# Editing a minibinder against a DjlA domain protein

The target is a bacterial co-chaperone DjlA N-terminal domain-containing protein.

Target sequence: MAEWKKLAKALILAEGHIDTKEVRILRQAFLDYDRIDAEELVFLKELRNQAKSYVKPFTELYIDSIKNYMLAEGGYLNPEKAKWLRQAIFADGQVDEDEKRLLRELKAEAKQISPEFEALYQAAVEK

Starting binder sequence: MSEEEEIEALERAVEILKKKGVISPEIAAEILEESEEWKKKGRYGPFNFLLRLLVYKAERRESQ

Predicted complex (target, then binder):
């Protein structure tokens, strides 16, 4: 069965550029509902990796979405969340400047941080 | 806009984008097939998202 996210990805990437209106549509679909889920985050990561270019608001959407997911349930960046972030977002071990900003904001806004998240942060941001 | 009008708008947008070469005939057919399932199941979240994308892109291509 064709998945609607596959079709939406094909449509958004058809011309290679993600523009401001597409970001607005994505934000309404993913963040204006209750809470973004892990599958939707993977979808956004795939767009980020596969687009030829995208406007700065797309970066903000990407960061906002991951923070929404990660800081849910009382702001505790527990070991399981740290593992997920490493495997889903940082799979190749490389962290770009926008993703370093993400990690800095997560650490600053969390109410509690696991040793596993702290290790991820130190490896990615302090190097 | 009624559900029927939204489906017609989606189908029109898909045809425009196919005609302009933005999406392949295969992708166009898959979108139409998925939209029929959404009509039967009443799954408006994914449908509304895709409709807005299609309509926006079709309008952009027609203005050029």
């Amino acid at each position: 069965m064709a998945e609607w996210k596959k079709l939406a990805k094909a449509l958004i990437l058809a011309e290679g550029h993600i523009d401001t209106k597409e970001v607005r549509i994505l934000r309404q679909a993913f963040l204006d509902y209750d809470r973004i889920d892990a599958e939707e985050l993977v979808f956004l990561k795939e767009l980020r990796n596969q687009a030829k270019s995208y406007v700065k608001p797309f970066t903000e959407l990407y960061i906002d979405s991951i923070k929404n997911y990660m800081l849910a349930e009382g702001g505790y960046l527990n070991p399981e969340k740290a593992k997920w972030l490493r495997q889903a977002i940082f799979a190749d071990g490389q962290v770009d400047e926008d993703e370093k900003r993400l990690l800095r904001e997560l650490k600053a806004e969390a109410k509690q941080i696991s040793p596993e998240f702290e290790a991820l942060y130190q490896a990615a941001v302090e190097k | 806009m009624s559900e029927e009008e939204e489906i017609e708008a989606l189908e029109r947008a898909v045809e425009i984008l196919k005609k302009k070469g933005v999406i392949s005939p295969e992708i166009a057919a898959e979108i139409l097939e998925e939209s029929e399932e959404w009509k039967k199941k009443g799954r408006y979240g994914p449908f509304n998202f895709l409709l807005r994308l299609l309509v926006y892109k079709a309008e952009r291509r027609e203005s050029q």

All structures and binding changes here are computed predictions, not laboratory measurements.

## Ser1 and Leu49

Do serine in place of the binder's Met1 and leucine in place of its Phe49 enhance, preserve or reduce affinity?

They reduce predicted affinity. Position 1 makes no lasting contact either way. Phe49 lies against the target's Trp4, Ala8, Ile25, Leu26 and Ala29; the smaller leucine gives up Ala8 and Ile25 while reaching Phe30. Only improvements are carried forward, so the starting binder remains the parent sequence.

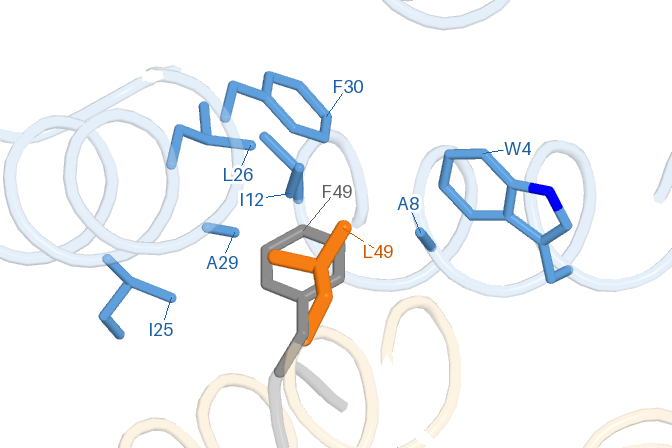
Leucine (orange) in place of Phe49 (gray), with target residues including Trp4, Leu26 and Phe30 in blue. Each close-up shows one of several predicted models, with close polar atoms joined by dashes; the text goes by what most predictions agree on, which may be fewer bonds.

## Ala34, Arg48 and Leu49

With alanine in place of Glu34, arginine in place of Asn48 and leucine in place of Phe49, how does binding compare?

It is predicted to be weaker. Arg48 reaches the target's Ala29 and Tyr33, and Leu49 trades target Ile25 and Ala29 for Phe30 and Phe43. Meanwhile, the binder's second helix loses contacts with target Lys6 and Leu7, which may outweigh those gains.

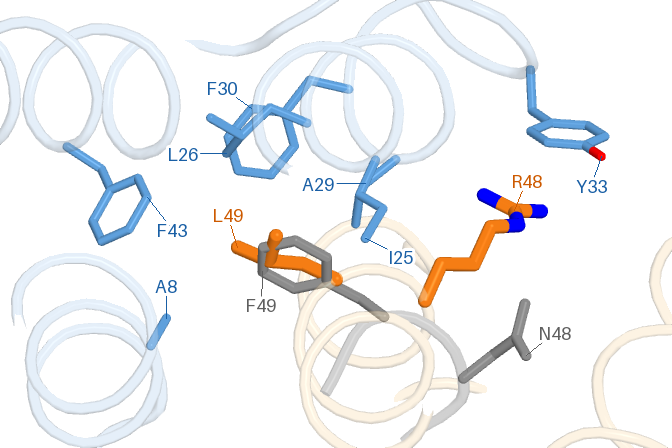
Leu49 and Arg48 edits, with target Ala29, Tyr33 and Phe43.

## Leu49, Phe50 and Lys54

Are leucine in place of Phe49, phenylalanine in place of Leu50 and lysine in place of Leu54 favourable or unfavourable?

Strongly unfavourable in the prediction, with no reliable placement of the binder. Leu50 originally meets target Ala8, and Leu54 meets target Leu11. Extra bulk and charge may suit this nonpolar surface poorly.

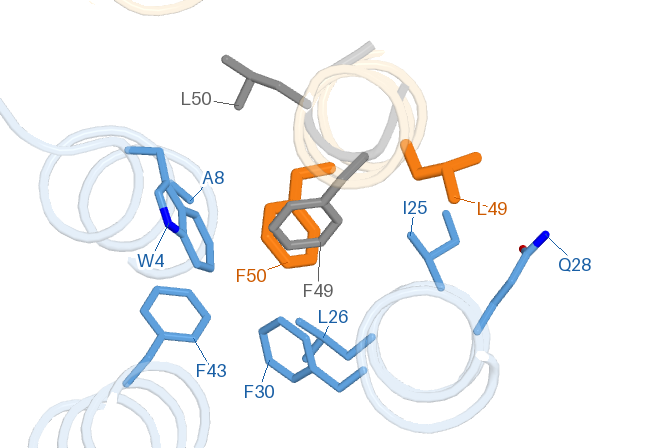
Leu49 and Phe50 edits, with target Trp4 and Ala8.

## Val41, Arg46 and Met49

Do valine in place of Lys41, arginine in place of Pro46 and methionine in place of Phe49 raise, maintain or lower affinity?

They lower modelled affinity. Position 46 exchanges packing against target Trp4 for a salt bridge to Glu40, Met49 swaps target Ala8 for Phe30, and position 41 stays uninvolved. A new salt bridge does not guarantee improvement.

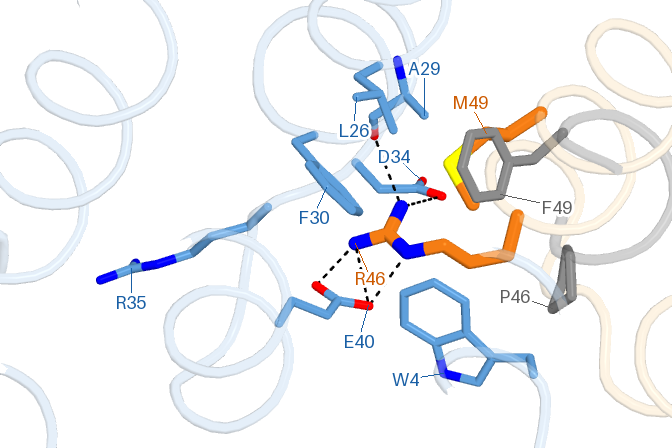
Met49 and Arg46 edits, with target Trp4, Phe30 and Glu40.

## Phe17, Met37 and Met54

How does the binder fare with phenylalanine in place of Leu17, methionine in place of Glu37 and methionine in place of Leu54?

Predicted binding is far weaker, and the arrangement uncertain. In the parent sequence, Leu54 rests on target Leu11 and Leu17 grazes it, while Glu37 has no steady partner. Reshaping the packing around Leu11 may be costly.

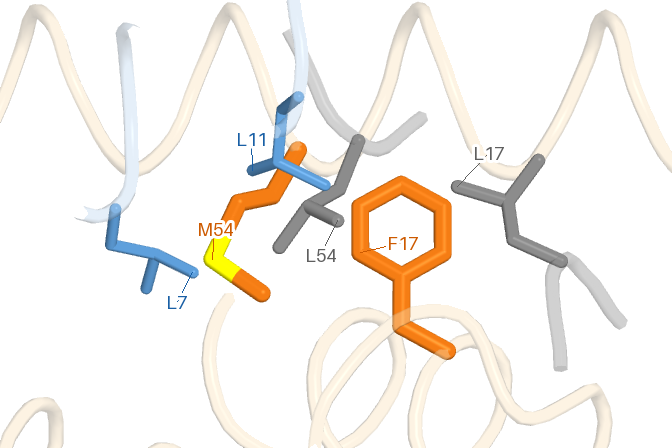
Met54 and Phe17 edits, with target Leu7 and Leu11.

## Ala34, His56 and Glu60

Do alanine in place of Glu34, histidine in place of Tyr56 and glutamate in place of Arg60 help or hurt?

They hurt predicted binding greatly. Ala34 only brushes target Leu7, and His56 keeps tyrosine's hydrogen bond to target Asp19. Glu60, however, replaces salt bridges to target Glu15 and Asp19 with a nearby negative charge, making repulsion the likeliest explanation.

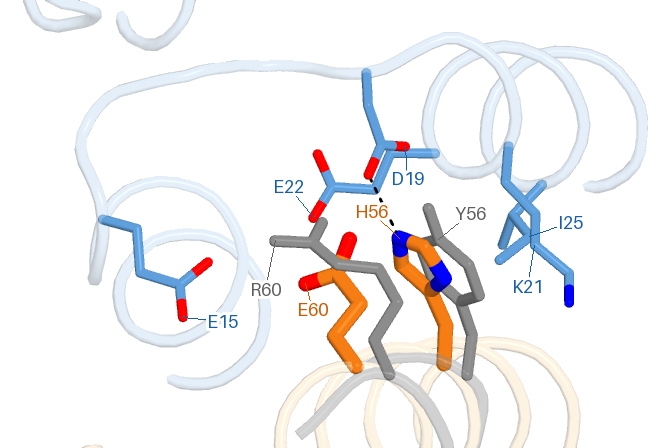
His56 and Glu60 edits, with target Glu15 and Asp19.

## Ala34 and Lys60

Are alanine in place of Glu34 and lysine in place of Arg60 enhancing, neutral or detrimental?

About neutral in the prediction, so the parent sequence stands. Lysine retains both salt bridges to target Glu15 and Asp19, suggesting that positive charge is what matters here. Ala34 again has little contact with target Leu7.

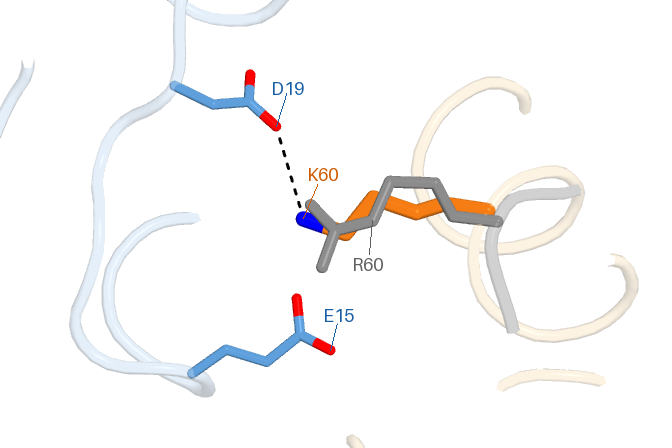
Lysine in place of Arg60, with target Glu15 and Asp19.

## Asp17 and Thr49

What happens to binding with aspartate in place of Leu17 and threonine in place of Phe49?

It is computed to be much weaker, without a dependable complex. Threonine is probably too small and polar for the target patch around Trp4 and Leu26, and aspartate may bring unwelcome charge near target Leu11.

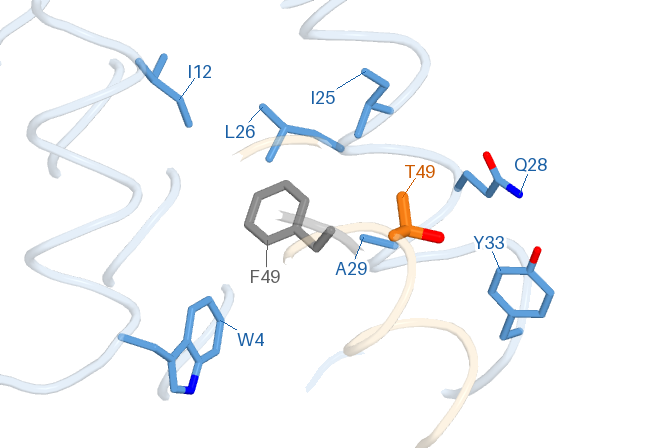
Threonine in place of Phe49, with target Trp4 and Leu26.

## Val23, Val52 and Glu54

Are valine in place of Ile23, valine in place of Arg52 and glutamate in place of Leu54 favourable or unfavourable?

Very unfavourable as modelled, leaving the binder's position unresolved. Valine cannot reproduce Arg52's hydrogen bond to target Gln28. Glutamate would put charge against target Leu11, which Leu54 covers and Ile23 only skims.

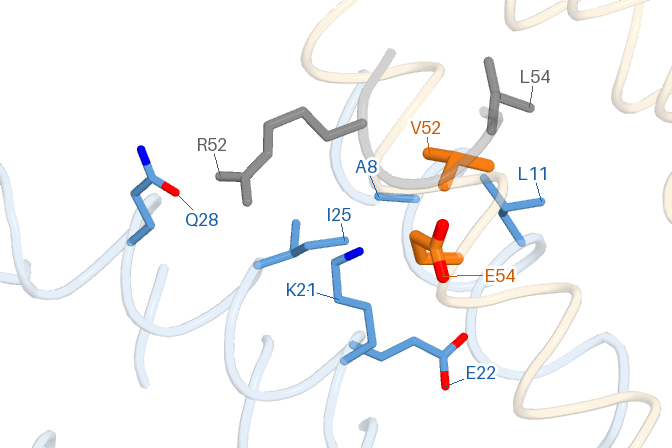
Val52 and Glu54 edits overlaid on the parent's pose, with target Leu11 and Gln28.

## Val52 and Trp53

Do valine in place of Arg52 and tryptophan in place of Leu53 enhance, preserve or reduce affinity?

They sharply reduce predicted affinity, and no trustworthy arrangement emerges. Leu53 nestles among the target's Leu11, Ile12 and Ile25, where tryptophan may not fit. Losing Arg52's contacts with target Ile25 and Gln28 could also contribute.

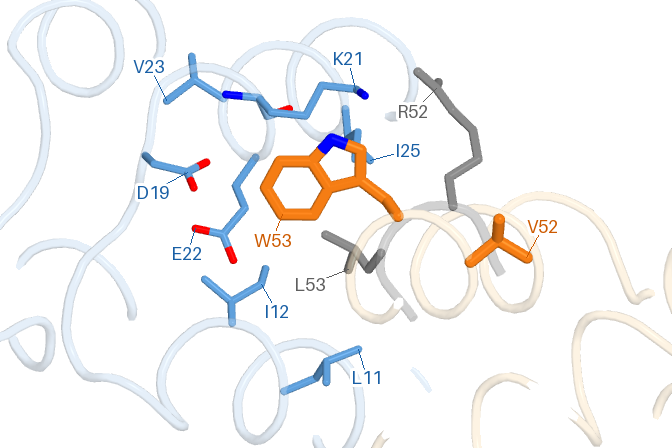
Trp53 and Val52 edits overlaid on the parent's pose, with target Ile12 and Ile25.

## Glu50 and Met60

How does binding change with glutamate in place of Leu50 and methionine in place of Arg60?

It is expected to weaken greatly, and the geometry is uncertain. Glutamate would bring charge to target Ala8, while methionine removes the charge that pairs with target Glu15 and Asp19. Either could be responsible.

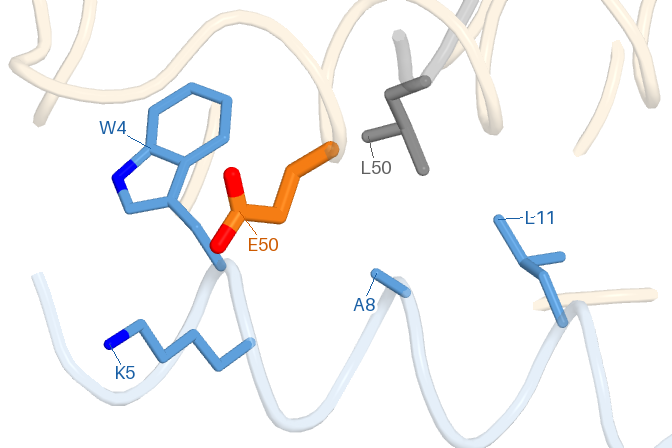
Glutamate in place of Leu50, with target Ala8 and Leu11.

## Ala17, Phe52 and Lys54

Do alanine in place of Leu17, phenylalanine in place of Arg52 and lysine in place of Leu54 help or hurt?

They hurt predicted binding badly, leaving no convincing complex. Phenylalanine cannot hydrogen-bond to target Gln28, and both leucines near target Leu11 are gone. Each design replacing Leu54 fares poorly, though none isolates that edit.

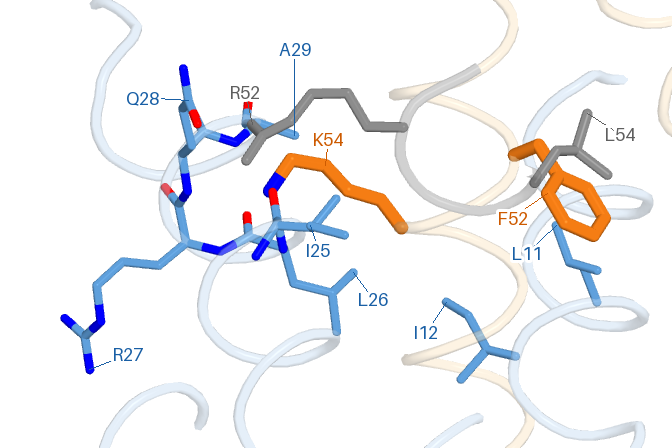
Lys54 and Phe52 edits overlaid on the parent's pose, with target Leu11 and Gln28.

## Tyr49, Met53 and Lys56

Are tyrosine in place of Phe49, methionine in place of Leu53 and lysine in place of Tyr56 enhancing, neutral or detrimental?

Highly detrimental in the prediction, with no reliable contacts to inspect. Possible causes include a hydroxyl near target Leu26, altered packing on target Ile12, and losing the ring that lies against target Asp19, Lys21 and Glu22.

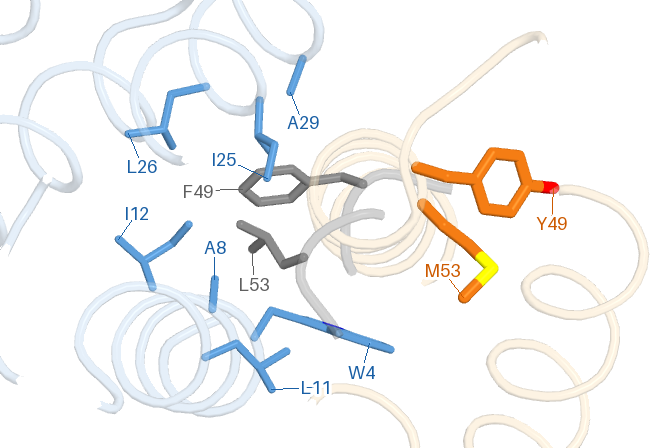
Tyr49 and Met53 edits, with target Trp4, Ile12 and Leu26.

## Ala34, Ile50 and His56

With alanine in place of Glu34, isoleucine in place of Leu50 and histidine in place of Tyr56, how does binding compare?

It is predicted to be tighter, and this design becomes the parent sequence. Where leucine meets only target Ala8, isoleucine also reaches Leu7 and Leu11. The binder's Ile31 gains target Leu11, and its Leu53 gains target Ala8. His56 preserves tyrosine's contacts, while Ala34 only grazes the target. Broader nonpolar packing plausibly explains the gain, although Ile50 is not tested alone.

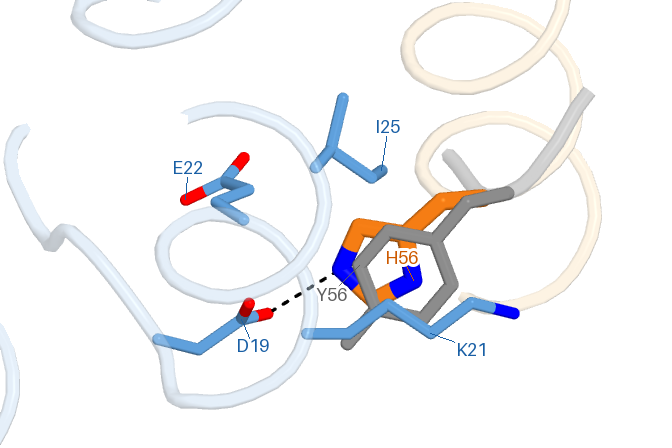
Histidine in place of Tyr56, with target Asp19, Lys21 and Glu22.

## Leu49 and Lys60

Are leucine in place of Phe49 and lysine in place of Arg60 favourable or unfavourable in this parent sequence?

Strongly unfavourable as modelled. Lys60 keeps both salt bridges, but Leu49 retains only target Trp4 and Ala29. The binder's Ile27 and Ile31 also lose target Ala10 and Leu11 respectively, so the cost may lie in packing across the interface.

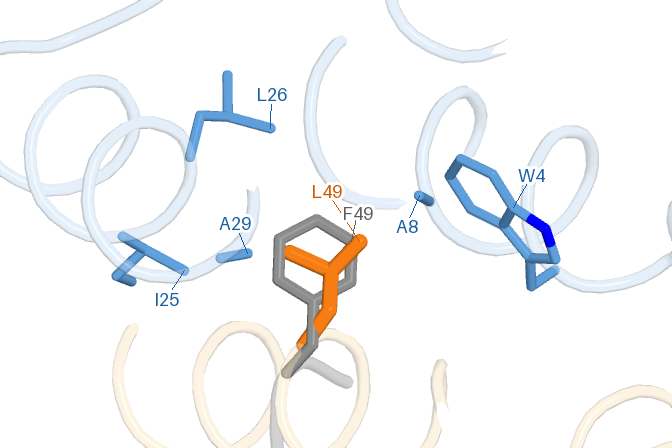
Leucine in place of Phe49, with target Trp4 and Ala29.

## Trp43 and Tyr53

Do tryptophan in place of Arg43 and tyrosine in place of Leu53 raise, maintain or lower affinity?

They lower predicted affinity steeply, and placement becomes unreliable. Arg43, in a loop, hardly reaches target Trp4, whereas Leu53 sits among target Ala8, Leu11, Ile12 and Ile25. Crowding by a large ring again seems likely.

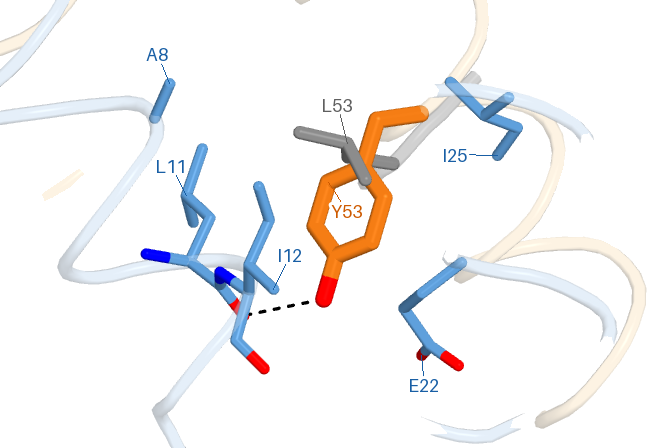
Tyrosine in place of Leu53, with target Leu11, Ile12 and Ile25.

## Arg36 and Leu49

How does the binder fare with arginine in place of Glu36 and leucine in place of Phe49?

It is predicted to bind more tightly, and both edits are kept. Position 36 has no steady target partner before or after, and Leu49 retains only target Trp4. These contacts do not explain the gain. Since Leu49 also appears in poorer designs, its effect may depend on the accompanying edits.

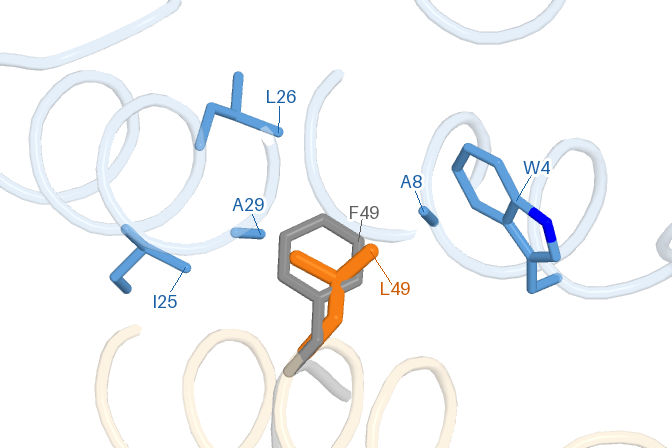
Leucine in place of Phe49, with target Trp4, Ile25 and Leu26.

## What this target wants

The best design carries Ala34, Arg36, Leu49, Ile50 and His56. Its interface is confidently modelled, and its predicted binding is far better than the starting binder's.

Final sequence: MSEEEEIEALERAVEILKKKGVISPEIAAEILEASREWKKKGRYGPFNLILRLLVHKAERRESQ

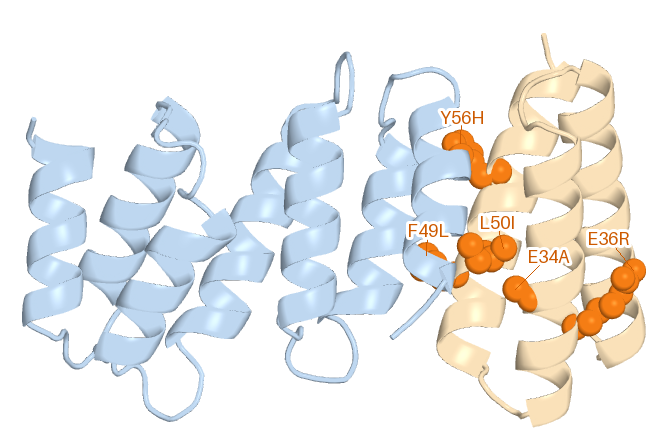
The final complex, with the target pale blue, the binder pale orange and changed side chains as orange spheres.

The predictions favour an aliphatic core on the binder's third helix: Ile50, Leu53 and Leu54 together cover target Leu7, Ala8, Leu11, Ile12 and Ile25. The second helix adds packing through Ile27, Ile31 and Trp38. Position 49, beside target Trp4, accepts phenylalanine or, in one context, leucine.

Around this core, they favour positive charges at binder positions 57, 60 and 61, facing the target's acidic Glu15, Asp19 and Glu22. They also favour a hydrogen-bonding ring at 56 and keeping Arg52 beside target Gln28.

Although edits always come in combination, the predictions argue against charge at 50 or 54, large rings at 53, small polar residues at 49 and loss of the positive charge at 60.